The target was the YopX protein domain-containing protein.

Target sequence: MIPKFRYWSNALQKVADVIAINFIKNEVTILPESTGYIVPLNEEYLMQSTGLFDKNGTEIFEGDIIKMRFPMDRRFIGRFKVIKDPVSPRIGLLDESLTTEVYDLYNYMPDYYEVAGNVFEEVVG

Starting nanobody: QVQLVESGGGLVQVGGSLRLSCVVSGSVLKSYVMGWYRQAPGKRREMVADINSNGITKYAGSVKGRFTISRDNAKKTSYLQMNNVKPEDTGVYYCRLLQIRYYWGQGTQVTVSS

Predicted structure:
């Protein structure tokens, strides 16, 4: 599987698909609409696909916010930030409103969750 | 680039107190978790305390009641107040930041002497 990425464009205030990464020049090519843009790579804005999909077939990326409705345990009803562990295949879920605990997304069937947004696209007051 | 810088480590006598600080430089999200982890000689790194942006905390059982984690969001800083320290508290203390991935500081040594 070829890795897939998205990138937060601070200039455009928009999450965009990545179509190229140039590690020698430390640049990324993003595709916010139909025209590619080359920008300096900021690794903090780069979000990798988890390889997992929600109940609607939407691919899940690092930094996505998923809405979970797991009826057997109220701890898993709400909105969760998707976290990727760099040293394991584990995909973490964090509801910072309620806890500091990171839960494993693999414990839940896709039927119970869907992508609802991304941390970079949250409204700032 | 996100970087974490710990400070405040050093030598402390049994029963004494020490305050560790960790400053985040670079961009942070609106919500993030800060934490302190430690590694004693010959042991695995273990969680000491975590605090989220809403002030919700979690502590390891071995430090509960003795250590207090706090944060100053304006300064992007977390603090670990270590009271009534014991020899088993000796180790390297690492600051951890959790946004959409984990970030670690370089660590600060704490040595508890009798």
């Amino acid at each position: 599987m070829i890795p897939k990425f998205r990138y937060w464009s601070n200039a455009l205030q928009k999450v965009a698909d990545v179509i190229a990464i140039n590690f020698i020049k430390n640049e990324v090519t993003i595709l916010p609409e139909s025209t590619g843009y080359i920008v300096p790579l900021n690794e903090e804005y780069l979000m990798q696909s988890t390889g997992l999909f929600d109940k609607n077939g939407t691919e899940i990326f690092e930094g996505d916010i998923i809405k979970m409705r797991f009826p057997m345990d109220r701890r898993f009803i709400g909105r969760f930030k998707v976290i990727k562990d760099p040293v394991s295949p584990r995909i973490g879920l964090l509801d910072e409103s309620l806890t500091t605990e990171v839960y494993d997304l693999y414990n839940y069937m896709p039927d119970y969750y869907e992508v609802a947004g991304n941390v970079f696209e949250e409204v700032v007051g | 680039q996100v970087q974490l810088v710990e400070s405040g480590g050093g030598l402390v006598q049994v029963g004494g107190s020490l305050r560790l600080s960790c400053v985040v430089s670079g961009s942070v999200l609106k919500s993030y978790v800060m934490g302190w982890y430690r590694q004693a000689p010959g042991k695995r790194r273990e969680m000491v305390a975590d605090i989220n942006s809403n002030g919700i905390t979690k502590y390891a059982g071995s430090v509960k009641g003795r250590f207090t984690i706090s944060r100053d969001n304006a300064k992007k800083t977390s603090y670990l107040q270590m009271n009534n320290v014991k020899p088993e508290d000796t180790g390297v203390y690492y600051c951890r930041l959790l946004q959409i991935r984990y970030y670690w500081g370089q660590g600060t040594q704490v040595t508890v002497s009798s």

All structures and changes in binding were predicted computationally, and none was measured.

The first step built the S31T, Y32G variant, which was predicted to bind more strongly and became the running best. In CDR1, S31 had hydrogen-bonded to the target's K81 and E96, whereas T31 only grazed them. G32 kept the backbone hydrogen bond to target E96, and binder V28 settled against the target's E44, Y45 and F120. Glycine's flexibility may have let the loop shift.

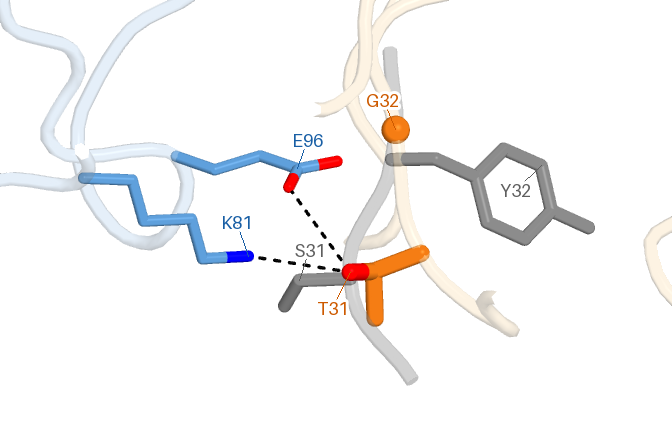
S31T and Y32G beside target K81 and E96, with old side chains gray, new ones orange and target residues blue. Throughout, dashed lines are the polar contacts of just the one model drawn; the description keeps to bonds found in a majority of the models.

With I51R, Q99M and Y102S applied, predicted binding was reduced. In CDR3, Y102 had lain against the target's I83 and D85, but the small serine merely brushed target P86. Neither R51 nor M99 made substantial contact, and binder Y103 lost its hydrogen bond to target E44. Removing the aromatic ring plausibly contributed, despite new contacts elsewhere.

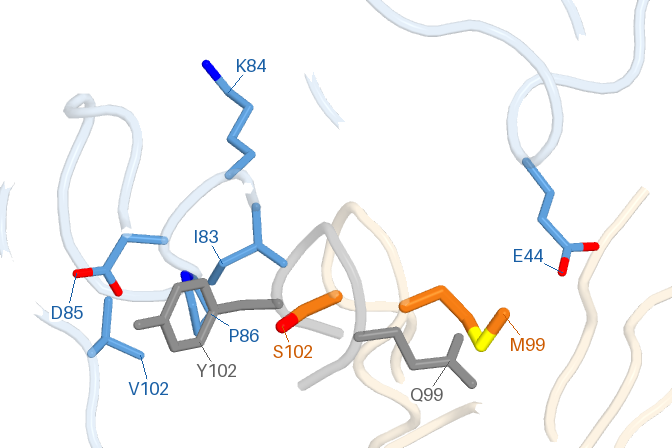
Y102S and Q99M near target E44, I83, D85 and P86.

The model indicated that G26H, L29V and K58R left binding about the same, so they were not kept. In CDR2, R58 preserved lysine's salt bridge to target E101 and added a hydrogen bond to target T100. The shorter V29 reached target F120 but no longer V119, while H26 stayed peripheral. Gains and losses may have cancelled.

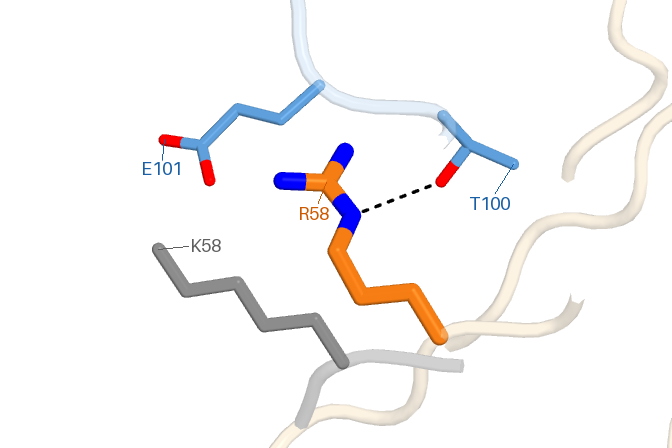
K58R beside target T100 and E101.

When G32S and L98I were made, binding was expected to be poorer. Binder I98 rested on target I83 as leucine had. S32, however, lost the backbone hydrogen bond to target E96, and binder V28 came away from the target's E44, Y45 and F120. This suggested that even a small side chain at position 32 could disturb CDR1.

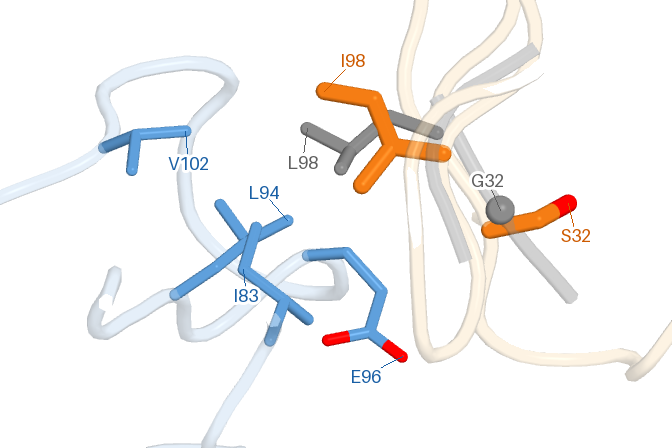
L98I and G32S near target I83, L94, E96 and V102.

Next came G26S, I51T and I56L, giving a looser predicted binder than the running best. S26 gained a hydrogen bond to target E44, but binder Y103 lost its own. Leucine at 56 shifted that position's packing from target L98 to T99, and T51 remained marginal. The contacts did not clearly explain the decline.

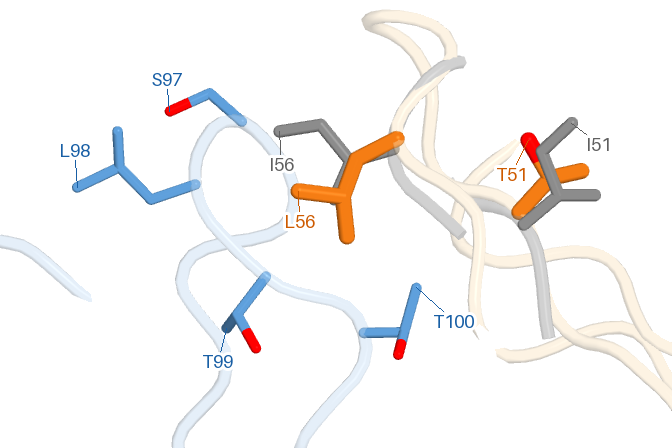
I56L and I51T beside target S97, L98, T99 and T100.

The T31Q, N52L, I56F variant was built from the running best and modelled as a far weaker binder. In CDR2, N52 had hydrogen-bonded to the backbone of target E96 and T99. Leucine packed there, but its side chain cannot form such bonds, a likely cost against exposed backbone. F56 lost hold of target L98, Q31 hardly engaged, and binder K58 lost its salt bridge.

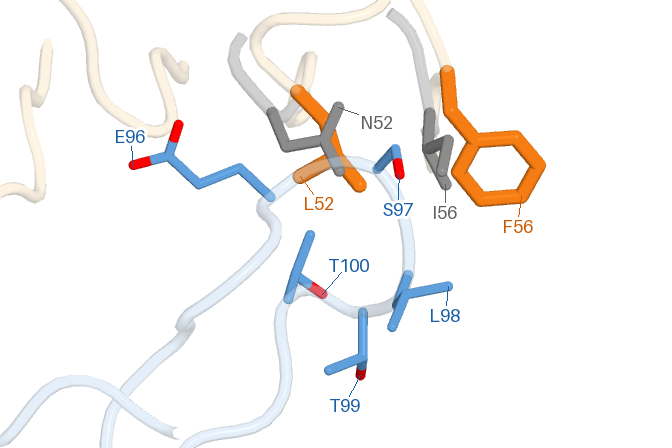
N52L and I56F along the target loop from E96 to T100.

With I100E, R101N and Y102L applied, predicted binding fell sharply. The variant could not be placed reliably, so only the old contacts offered clues. Binder I100 had nestled against target E62, G63 and V119, while R101 formed a salt bridge with that E62 and hydrogen-bonded to the backbone of target L46. Adding a negative charge and removing a positive one beside a glutamate was probably unfavorable, as was losing the Y102 ring.

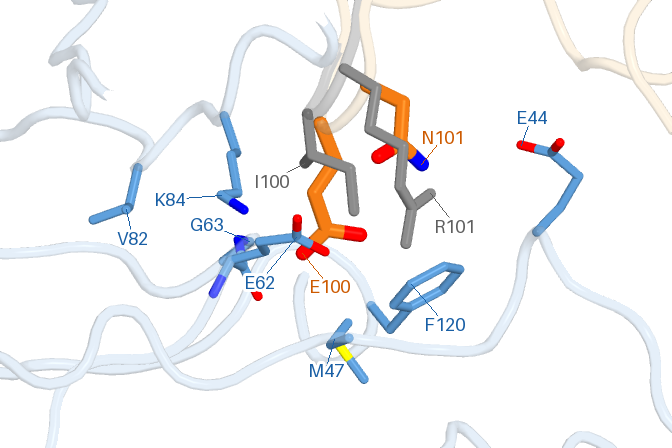
I100E and R101N, overlaid on the earlier design's pose, near target E62, G63 and K84.

According to the model, N52S and N54Y strengthened the interface, and both were carried forward. S52 kept a hydrogen bond to the backbone of target E96, though not to T99. Y54 exchanged asparagine's bond to the backbone of target S97 for packing on E96 and S97, and the backbone of binder S53 gained a bond to target E96. A smaller polar residue near a broad ring may have fitted this loop more closely.

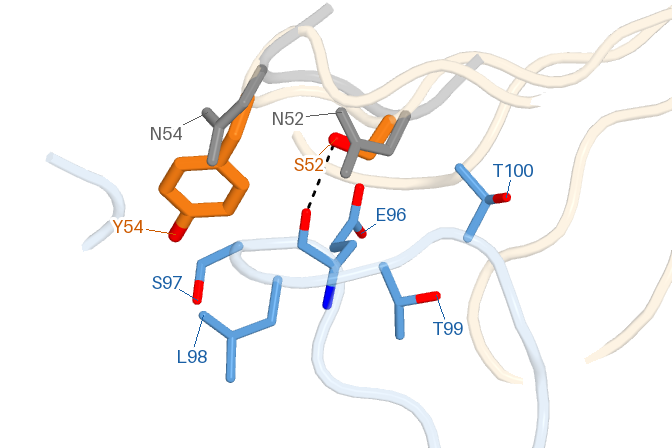
N52S and N54Y along the target loop from E96 to T100.

Once I100Y and Y103R were made, binding was expected to be much poorer, and no dependable pose emerged. Binder I100 had been surrounded by the target's E62, G63, K81 and V119, a space perhaps too tight for tyrosine. Y103 had both leaned on and hydrogen-bonded to target E44, so its replacement may have added to the loss.

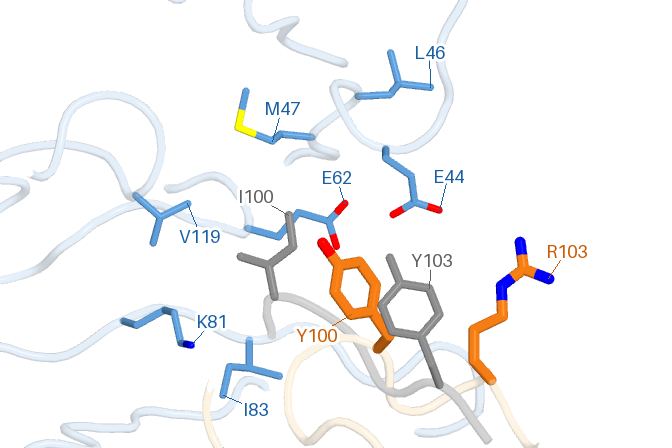
I100Y and Y103R, overlaid on the earlier design's pose, near target E44, E62, K81 and V119.

The next step evaluated T31N, G32Y and S52N, and the result was a far looser predicted binder. N31 made a backbone hydrogen bond to target K81, and N52 regained its bond to target T99. Yet Y32 lost glycine's bond to target E96, and binder V28 again left the target's E44, Y45 and F120. That repetition supported a role for G32 in positioning CDR1.

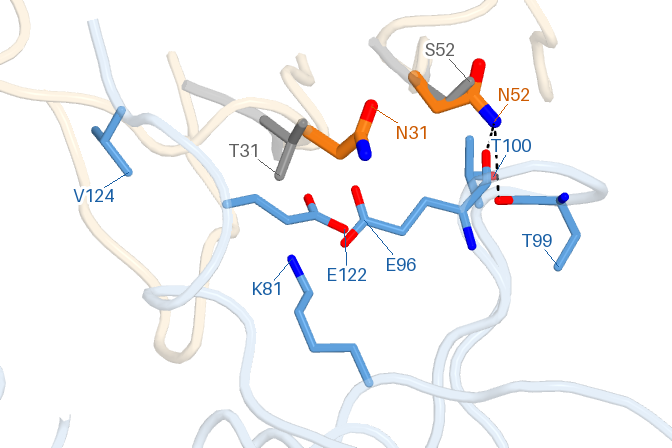
S52N and T31N near target K81, E96, T99 and V124.

The L29I, S53D variant was computed to be weaker than the running best. Binder S53 had hydrogen-bonded to target E96 through both backbone and side chain, whereas aspartate put a negative charge beside that glutamate, presumably repelling it. I29 kept target F120 and lost V119, but the same loss had been tolerated in the variant with V29, making D53 the likelier cause.

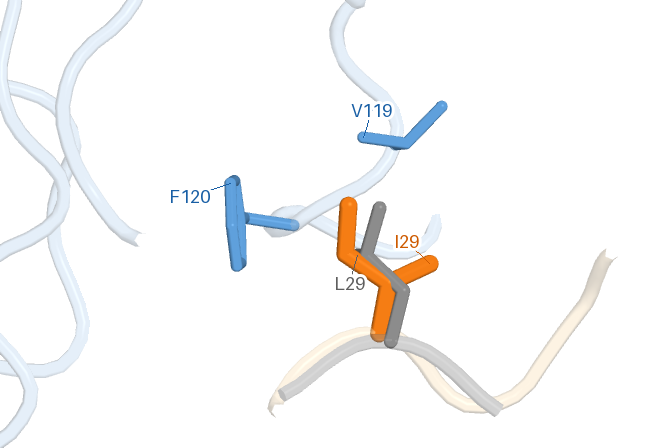
L29I beside target V119 and F120.

With V33I, L98M and Y103N applied, modelled binding was reduced. I33 added packing on target L94, while M98 kept target I83 and traded L94 for V102. The clearest loss was at binder position 103, where asparagine seemed too short to reproduce tyrosine's packing and hydrogen bond with target E44.

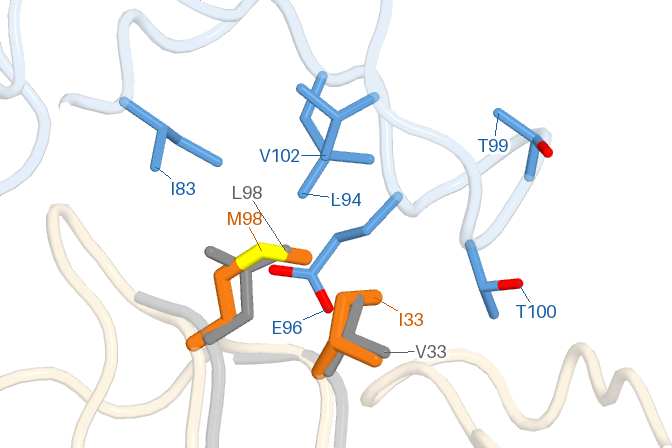
L98M and V33I near target I83, L94, E96 and V102.

The model indicated that L29Y and S52E greatly weakened the interface, leaving the binder's placement uncertain. S52 had sat directly against target E96, where a longer, negatively charged glutamate would probably be crowded and repelled. Tyrosine may also have been too bulky for leucine's place on the target's hydrophobic V119 and F120.

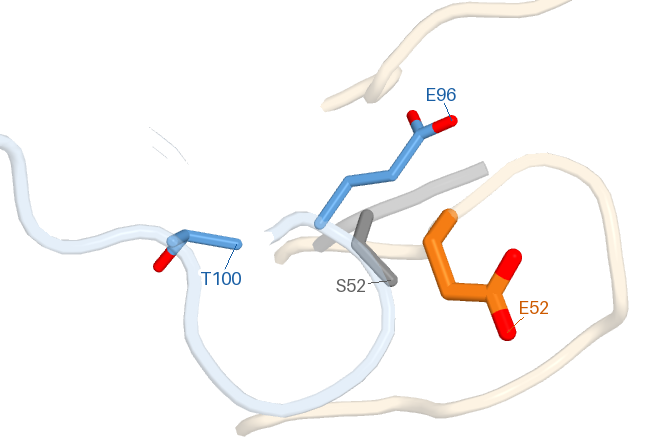
S52E beside target E96 and T100.

When V33P and Y103L were made, binding was predicted to be far poorer, with no trustworthy pose. Binder V33 had rested on the target's E96 and T100, and proline's constrained backbone may have distorted the segment next to G32. Leucine at 103 lacked the hydroxyl with which tyrosine could bond to target E44.

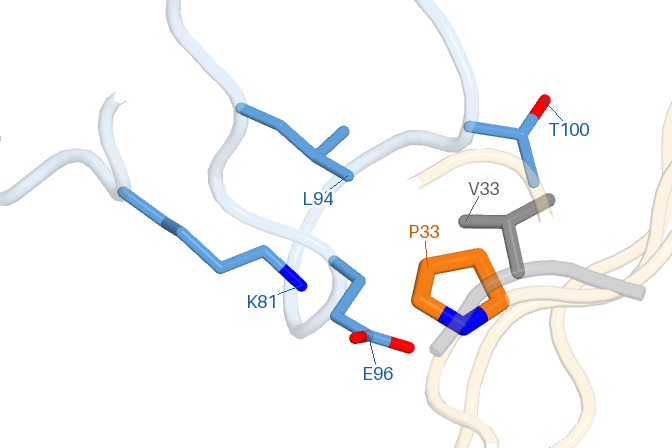
V33P, overlaid on the earlier design's pose, near target K81, L94, E96 and T100.

K58S and Y103N were then evaluated, yielding a much looser predicted binder whose position could not be settled. Serine could not replace the salt bridge from K58 to target E101, and Y103 was no longer there to hold target E44. Loosening separate parts of the interface together may explain the size of the drop.

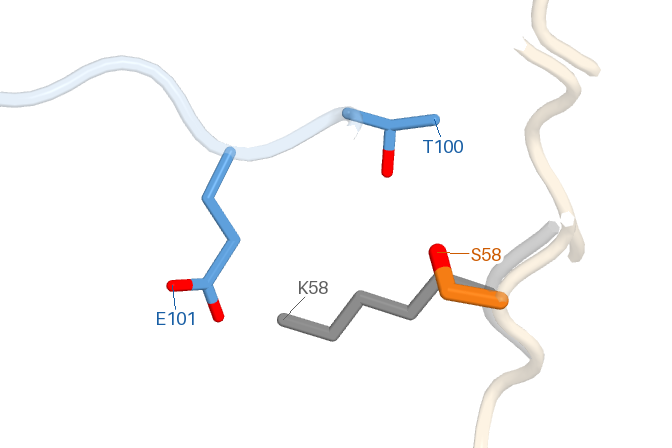
K58S, overlaid on the earlier design's pose, beside target T100 and E101.

The I100V, Y102H variant was built from the running best and predicted to bind more weakly. V100 still touched the target's E62 and G63, but lost K81, V119 and the backbone-to-backbone hydrogen bond with K84. H102 retained target D85 but not I83. Both smaller side chains apparently loosened the grip of CDR3.

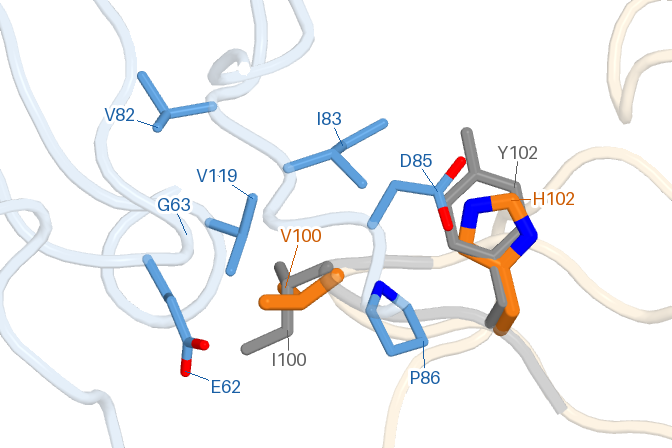
I100V and Y102H near target E62, G63, I83, D85 and V119.

With T31Y and Y103R applied, computed binding declined. R103 formed a salt bridge with target E44 in place of tyrosine's packing and hydrogen bond, and binder V28 lost contact with that glutamate. Y31 found no stable partner, whereas threonine had touched target V124. The new charge pair seemingly did not repay the lost packing.

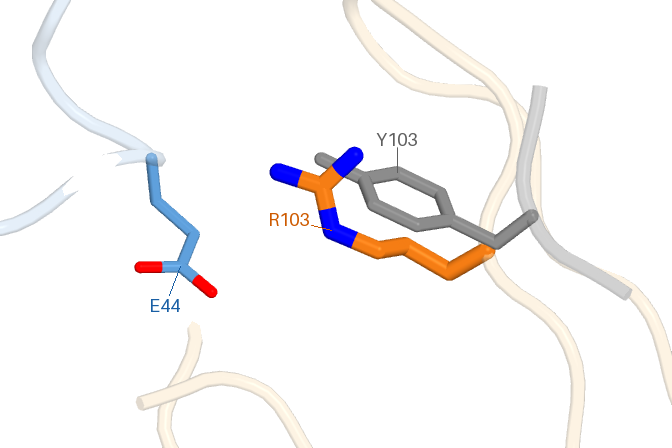
Y103R beside target E44.

According to the model, T31N, I51V and I100T strengthened the interface, and this variant became the running best. Binder T100 kept the packing on target E62 and G63 and the backbone bond with K84, while adding a hydrogen bond to E62. Binder R101 gained contacts with the target's E43 backbone and P86, whereas N31 and V51 scarcely met the target. Threonine is about valine's size, so its hydroxyl was a plausible source of the gain, though no variant isolated it.

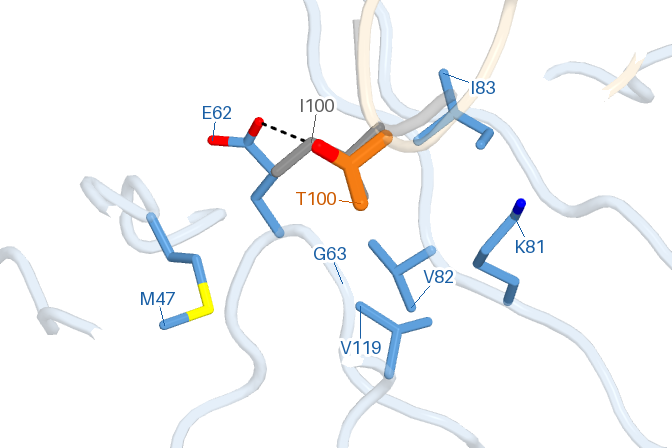
I100T near target E62, G63, K81 and V119.

That design was the overall best, predicted to bind far better than the start through a confidently modelled interface. It carried S31N, Y32G, I51V, N52S, N54Y and I100T.

Final nanobody: QVQLVESGGGLVQVGGSLRLSCVVSGSVLKNGVMGWYRQAPGKRREMVADVSSYGITKYAGSVKGRFTISRDNAKKTSYLQMNNVKPEDTGVYYCRLLQTRYYWGQGTQVTVSS

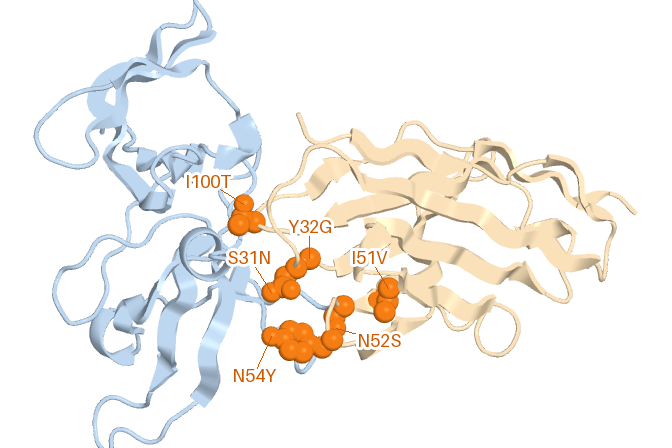
The final complex, with the target pale blue, the binder pale orange and side chains that differ from the start as orange spheres.

Because substitutions came in groups, the preferences at single positions remain inferences. In CDR1, the predictions favored glycine at 32, with hydrophobic V28 and L29 covering the target's Y45, V119 and F120. In CDR2, they favored small, uncharged hydrogen-bonding residues at 52 and 53 against target E96, an aromatic ring at 54, isoleucine at 56 and a positive charge at 58 for target E101. In CDR3, they favored leucine at 98 on target I83, threonine at 100 and arginine at 101 for target E62, and tyrosines at 102 and 103 for target D85 and E44. They disfavored acidic residues facing the target's E62 or E96, large side chains at binder positions 52 and 100, proline at 33, and replacing either of those CDR3 tyrosines.